Scientist: The target is a universal stress protein from Thioalkalivibrio. Its site combines helices, a short stretch of strand and several loops, with hydrophobic side chains among charged ones. The binder is a nanobody, and numbering is sequential along each chain.

Target: MAAYQRILVCLDLDPHCGQTLSRAARLAQACGARLEAIHVVEHHAPMDLDYGLGGLPGIELDLPALLKVARERLDGLMREAGLEETPREVLAGMAHLEIPRLAEERDVDLIVMGAHARRGLERLLGSTTRAVLNHAPCDVLAVRLEKQPQP

Starting nanobody: QVQLQESGGGLVQAGGSLRLSCAASGQTDDIYLMGWFRQAPGKEREFVALILWNIGYTYYADSVQGRFTISRDNAETTVYLQMNSLKPEDTAVYYCAALARDPYSSGSRELYWGQGTQVTVSS

Co-folded model of the target and the binder:
């Protein structure tokens, strides 16, 4: 019976993504699979910042600086999860394009990503997760994220 | 749909401090950026500070660099602006802003504004 051999966990570095990482790590261990982690810094030329902030010119942010901050966050998350030796990477681009492309390039057979719960008639997957599902070259596991309870 | 509620404005003496809060509610899962703008009477709205929500990258207008600090609450969709060493020229209505992805299209973005909170810095 075939089991997953190469798992790619995609983390958006939100407060709940530790749940996504933990689920992927447990599954990788159960399957004896290789685990890799990524984060995609969404790099939209001036359009995101132009249209959103009234033409503020200083918002075309230094991409190397963004990548550095994102790498520090990903490294911290992996360390906190006890996965300091697990391969990981920060990419720039559009997540819904980069994730399927990387999965195909590296022969990934399972993509794991978080899915935020939505209420009522809006129980739809987030835009990135839905787009990845439509273009993925392999199985996708959407980990349902729950906000942590307050003590 | 996202709703933004500012609080924390008020009257303060020059050299003093205030902390503004902005709580987001509604469809907040697609917010990737929050920030603060301000508008003094008779002037254009100007950028103050922003934070990229997930990675925590912050960026400040030159006029407030070193005096203001933007931060976020990990448990809530709330952004804060700690304003130190306040000057009379910081007097303005401060607006919270949030930029969110369209949950049905990965290429579309929507900008939301709060109603504003008044900050007045007296000599």
């Amino acid at each position: 019976m075939a089991a997953y051999q190469r798992i790619l966990v995609c983390l958006d570095l939100d407060p709940h993504c530790g749940q996504t990482l933990s689920r992927a790590a447990r599954l990788a261990q159960a399957c004896g699979a290789r685990l890799e982690a990524i984060h995609v810094v969404e790099h939209h030329a001036p359009m995101d910042l132009d249209y959103g902030l009234g033409g503020l010119p200083g918002i075309e942010l230094d991409l190397p600086a963004l990548l550095k901050v994102a790498r520090e966050r990903l490294d911290g998350l992996m360390r906190e999860a006890g996965l300091e030796e697990t391969p990981r990477e920060v990419l720039a681009g559009m997540a819904h394009l980069e994730i399927p492309r990387l999965a195909e390039e590296r022969d990934v057979d399972l993509i794991v990503m978080g899915a935020h719960a939505r209420r009522g008639l809006e129980r739809l997957l987030g835009s990135t997760t839905r787009a990845v599902l439509n273009h993925a070259p392999c199985d996708v596991l959407a980990v349902r994220l729950e906000k942590q309870p307050q003590p | 749909q996202v709703q933004l509620q500012e609080s924390g404005g008020g009257l303060v003496q020059a050299g003093g401090s205030l902390r503004l809060s902005c709580a987001a509610s509604g469809q907040t899962d697609d917010i990737y950026l929050m920030g603060w703008f301000r508008q003094a009477p008779g002037k254009e709205r100007e950028f103050v500070a922003l934070i990229l929500w997930n990675i925590g990258y912050t960026y400040y207008a030159d006029s407030v660099q070193g005096r203001f600090t933007i931060s976020r609450d990990n448990a809530e969709t709330t952004v804060y602006l700690q304003m130190n060493s306040l000057k009379p020229e910081d007097t303005a209505v401060y607006y919270c802003a949030a930029l969110a992805r369209d949950p049905y299209s990965s290429g579309s973005r929507e900008l939301y504004w709060g109603q504003g909170t008044q900050v007045t810095v007296s000599s």

Colleague: The structures are models, and every verdict on binding is likewise computed rather than measured. Each mutant is built on and compared with the baseline, the best design so far.

Scientist: What does I55P/Y57P/Y104G do?

Colleague: Computed binding drops sharply, so the baseline stays. In CDR2, I55 originally rests against target H39, V69 and A70 and hydrogen-bonds through its backbone to target R73, while Y57 covers target L61, A65 and L66. Y104, in CDR3, only grazes the target. The mutant cannot be placed reliably, so its contacts are unknown. The prolines may distort CDR2, but no single mutation can be blamed.

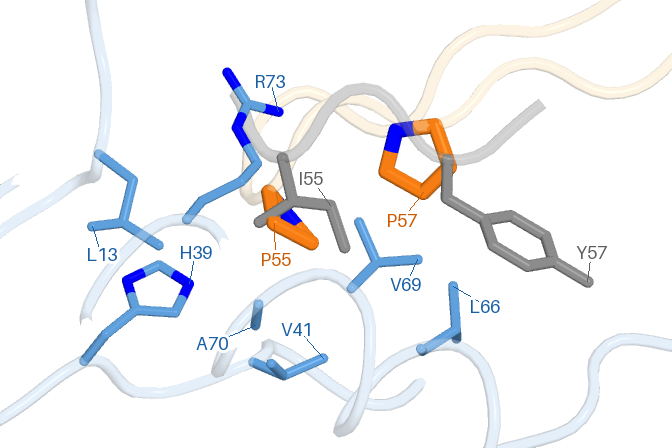
I55P and Y57P near target H39, L66, V69 and R73, with old side chains gray, new ones orange and target residues blue. These views use one predicted model apiece and draw its polar contacts as dashes; only those that persist from model to model count as bonds in the text.

Scientist: What about S106P, in CDR3?

Colleague: It is predicted to bind more tightly and becomes the baseline. Serine hardly reaches target H96 and S127, whereas proline sits against H96 and A131. Binder I55 also picks up target L13. The ring probably supplies useful nonpolar surface and may steady the loop.

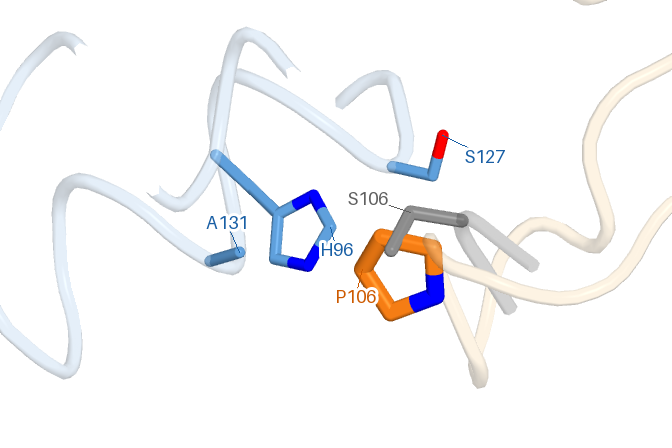
S106P beside target H96, S127 and A131.

Scientist: And R109Y, further along that loop?

Colleague: Computed binding goes up, and the mutation is kept. Arginine's salt bridge to target E42 gives way to a tyrosine hydrogen bond, and the ring lies against target A45. Elsewhere, binder Y32 bonds to the backbone of target E42, binder L99 meets target L49, and binder P103 and target S127 form a backbone hydrogen bond. Tyrosine seems to suit this spot by serving both an acid and its nonpolar neighbor.

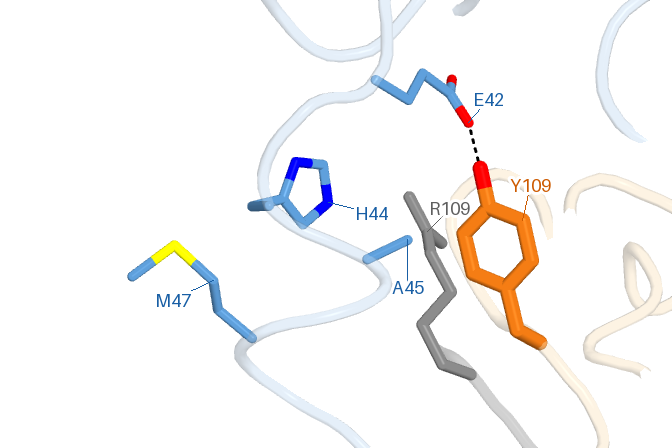
R109Y with target E42, H44, A45 and M47.

Scientist: How does D29S, in CDR1, fare?

Colleague: Predicted binding is about the same, and D29 stays. Aspartate pairs with target K147, while serine touches target H116 instead. Either the new contact compensates or the salt bridge contributes little.

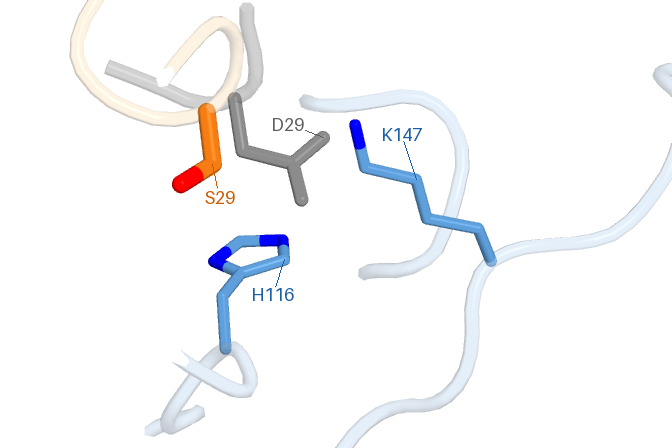
D29S near target H116 and K147.

Scientist: What happens with L99Y/D102P/P103L, all in CDR3?

Colleague: There is a large predicted loss, so none is kept. Leucine 99 nestles against target L49, but tyrosine only skims L49 and A45. The backbone hydrogen bonds from binder 102 and 103 to target S127 disappear, although 103 still bonds to target R130. Poorer packing and an altered backbone could both matter, and this mutant cannot separate them.

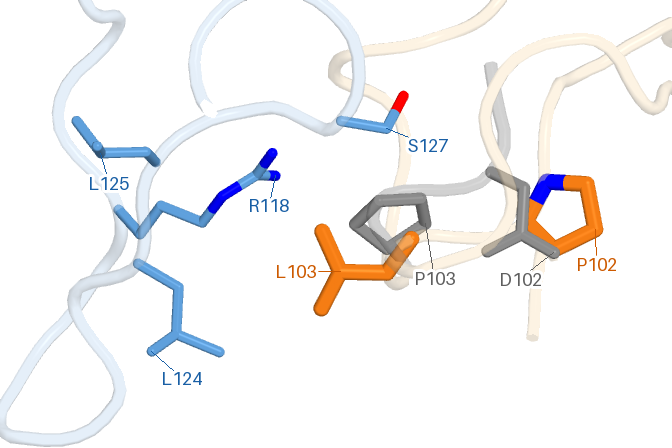
P103L and D102P near target R118, L124, L125 and S127.

Scientist: And Y59L/D102T/P103Y?

Colleague: Computed binding hardly moves, and the baseline stands. In CDR2, Y59 lies along target I59, E60 and L61 and hydrogen-bonds to the E60 backbone, whereas leucine only brushes them. Binder T102 preserves the backbone bond to target S127. Binder Y103 loses its own bond to S127, keeps the one to target R130, and leans on target L124 and R130. Gains and losses may be cancelling.

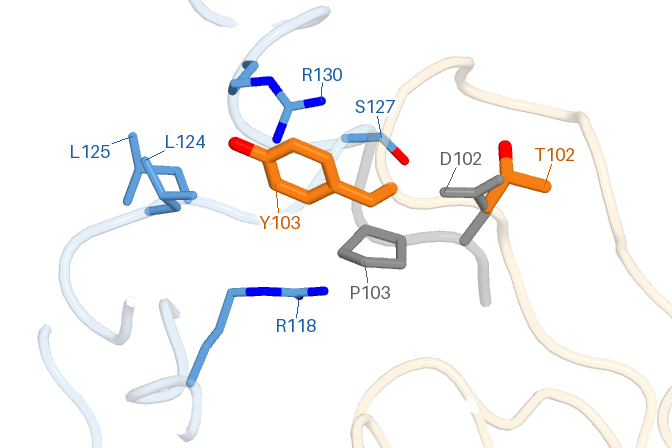
P103Y and D102T with target L124, S127 and R130.

Scientist: What does N54S do in CDR2?

Colleague: It is expected to reduce affinity, so N54 remains. Both side chains hydrogen-bond to the backbone of target D12. Serine adds a backbone bond to target R73 but gives up asparagine's packing against target L13 and D14. The shorter side chain may fit this loop less well, though that is tentative.

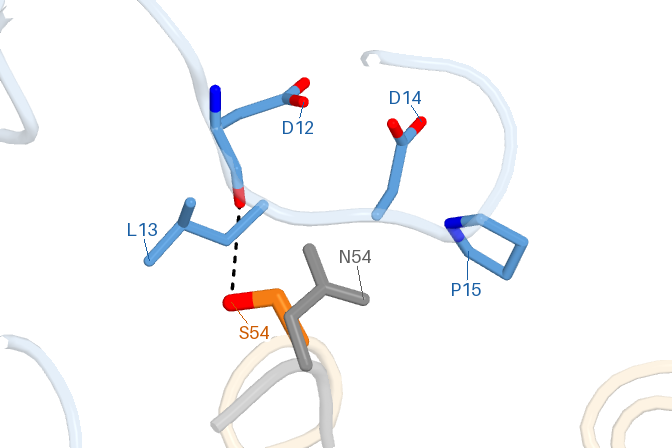
N54S beside target D12, L13, D14 and P15.

Scientist: What about the combination N54S/P103D/P106S?

Colleague: It is predicted to bind far more weakly and is dropped. Here binder S54 does keep its contacts with target D12, L13 and D14, so lost packing is an incomplete explanation for serine's effect. Binder D103 gains a salt bridge to target R123 but loses the backbone bond to target S127. Binder S106 still touches target H96 and bonds to the S127 backbone, but leaves target A131. Elsewhere, binder L52 gains target L61, and binder L99 loses target L49. The single mutants already disfavor serine at 54 and 106, so the aspartate's share is unclear.

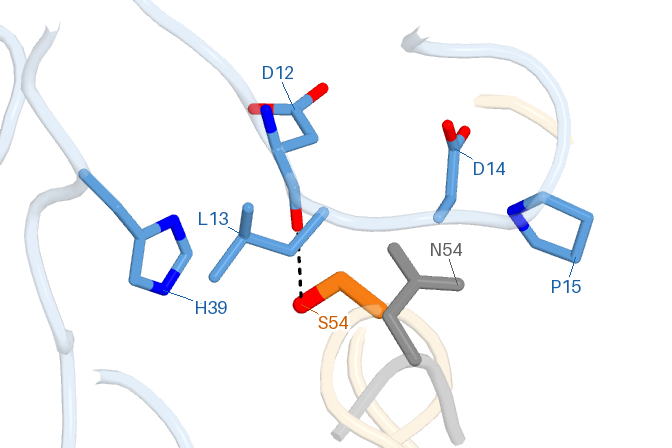
N54S near target D12, L13, D14, P15 and H39.

Scientist: How does L52F/S105R/L111A compare?

Colleague: It is expected to enhance affinity, and all three mutations enter the baseline. In CDR2, leucine 52 contacts target L66, while phenylalanine also reaches target P46 and L61. In CDR3, residue 105 only grazes target S127 either way, and A111 faintly touches target D48 and L49, where leucine has no lasting contact. Binder F37 trades target L56 for L49, binder I55 gains target V41, and binder L99 gains target D48. A larger ring filling a hydrophobic patch is a plausible cause, but no mutant isolates it.

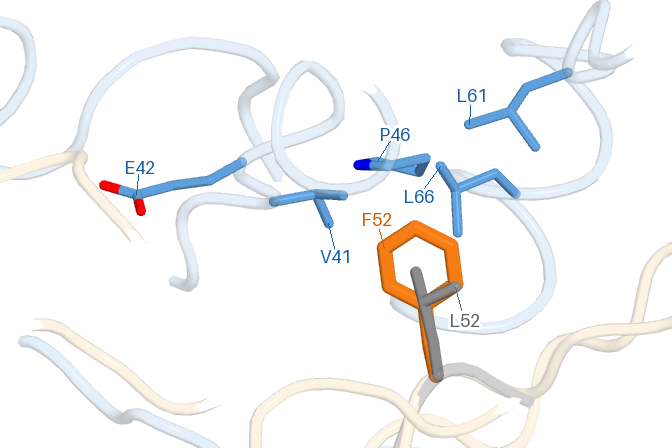
L52F among target V41, E42, P46, L61 and L66.

Scientist: What does P103S do?

Colleague: Predicted affinity is essentially unchanged, so proline stays. Both residues hydrogen-bond to target R130 through the backbone, which apparently does not require the ring.

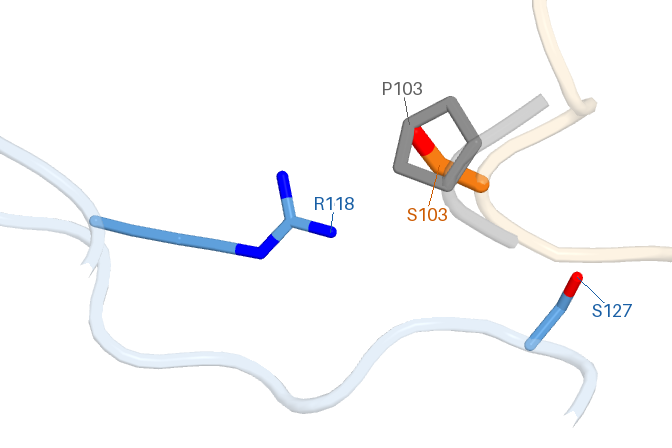
P103S near target R118 and S127.

Scientist: And S108A, also in CDR3?

Colleague: Computed binding holds level, and the mutation is not kept. Serine has only a glancing contact with target D48, and alanine has nothing persistent, so the hydroxyl seems to add little.

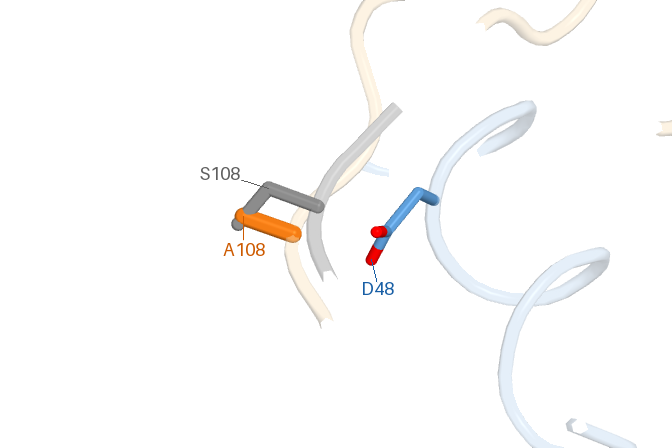
S108A with target D48.

Scientist: What about R105Q?

Colleague: It is predicted to bind about as well, leaving R105 in place. Either side chain merely skims target S127, although binder F37 regains target L56. This suggests that the charge at 105 is not behind the earlier triple mutant's predicted gain.

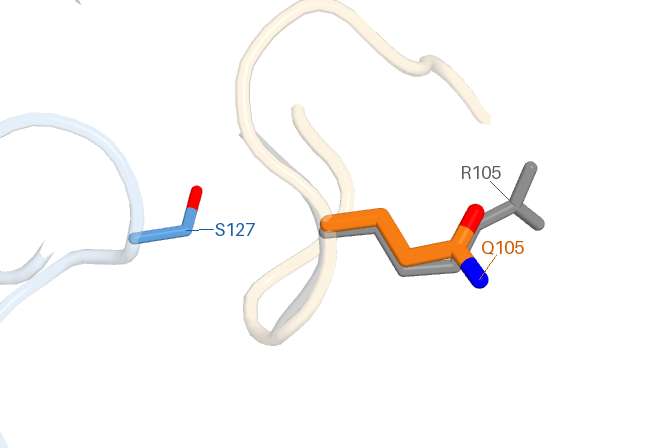
R105Q beside target S127.

Scientist: Back in CDR2, how does I55V fare?

Colleague: There is no real predicted change, and I55 stays. Valine keeps target V69 and A70 and touches H39 in place of V41, while binder Y109 loses its packing against target H44. A slightly smaller branched hydrophobic residue appears to do much the same job.

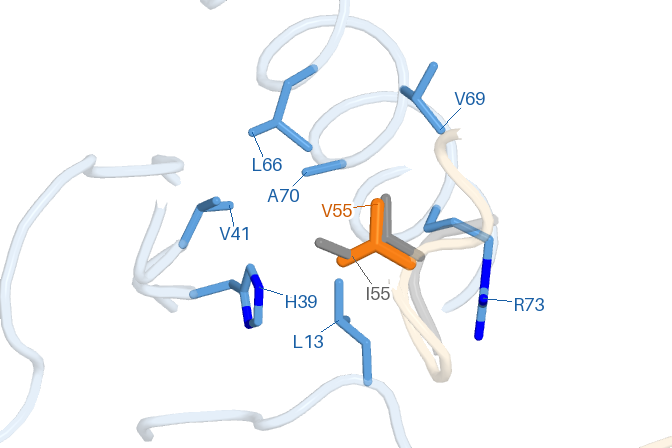
I55V among target H39, V41, V69 and A70.

Scientist: And Y57D?

Colleague: Computed binding goes down, so tyrosine is retained. It lies across target A65, L66 and V69 and hydrogen-bonds to the backbone of target D62, whereas aspartate keeps only L66 and V69. Binder Y59 also loses its packing on target I59 and its bond to target E60, and binder R45 loses target L53. New contacts from binder F37 to target L56 and binder I55 to target L66 apparently do not compensate. A small charged group probably suits this nonpolar helix face poorly.

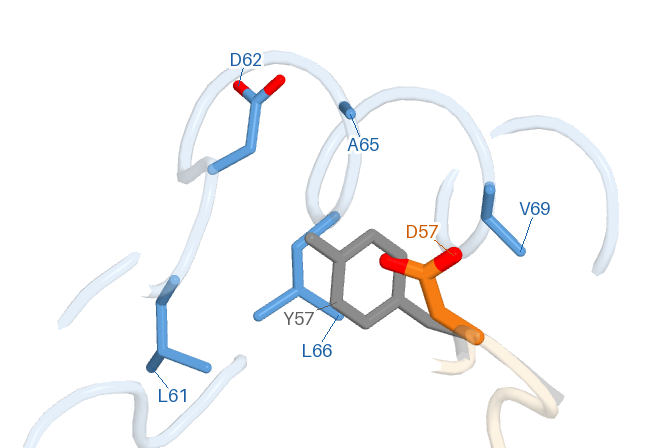
Y57D with target L61, D62, A65, L66 and V69.

Scientist: What does P103Y do by itself?

Colleague: Expected affinity is about the same, and the baseline holds. Tyrosine keeps proline's backbone bond to target R130, lies against target R118, R123 and R130, and adds hydrogen bonds to R123 and R130. The contacts do not explain why no predicted gain follows.

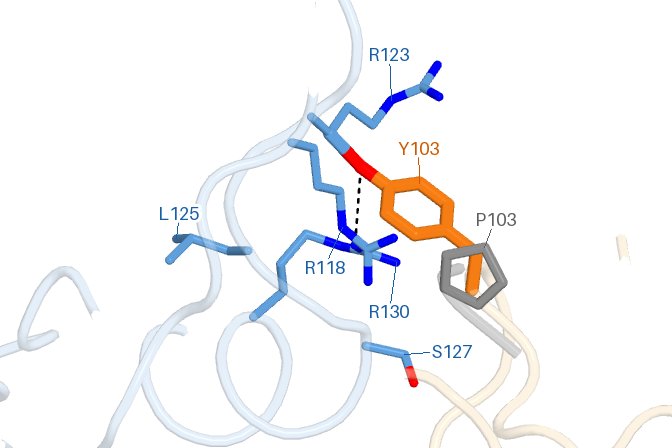
P103Y near target R118, R123 and R130.

Scientist: Which design is best overall?

Colleague: The one carrying L52F/S105R/S106P/R109Y/L111A. It is predicted to bind far more tightly than the starting nanobody, and its interface is modelled with confidence.

Final nanobody: QVQLQESGGGLVQAGGSLRLSCAASGQTDDIYLMGWFRQAPGKEREFVALIFWNIGYTYYADSVQGRFTISRDNAETTVYLQMNSLKPEDTAVYYCAALARDPYRPGSYEAYWGQGTQVTVSS

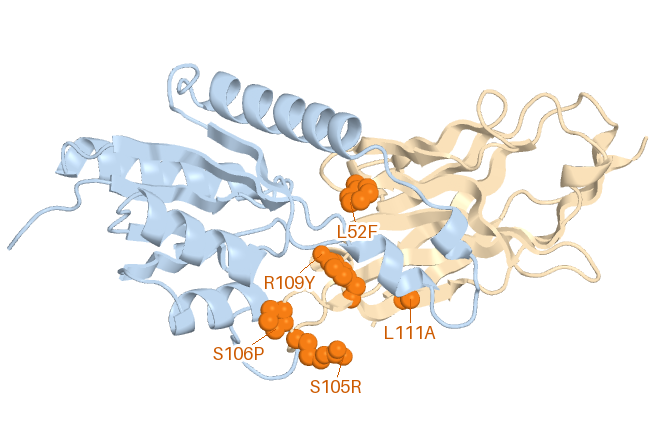
The whole final complex, with the target pale blue, the binder pale orange and side chains that differ from the start as orange spheres.

Scientist: So what does this target want from a binder?

Colleague: The predictions favor a largely hydrophobic CDR2 over the target's surface from I59 to A70. That means tyrosine at 57, isoleucine or valine at 55 and, less certainly, phenylalanine at 52. Asparagine is preferred to serine at 54, beside the target's D12 loop. In CDR3, they favor proline at 106 against target H96 and A131, and tyrosine at 109 to engage target E42 and A45. Binder Y59 and L99 also make close contacts, though neither is varied alone.

Binder positions 29, 105 and 108 tolerate the substitutions tried, and 103 accepts serine or tyrosine, with its backbone still bonded to target R130. The predictions argue against aspartate at 57 and serine at 54 or 106. They also disfavor the combinations that put prolines at 55 and 57, or proline at 102 alongside tyrosine at 99 and leucine at 103.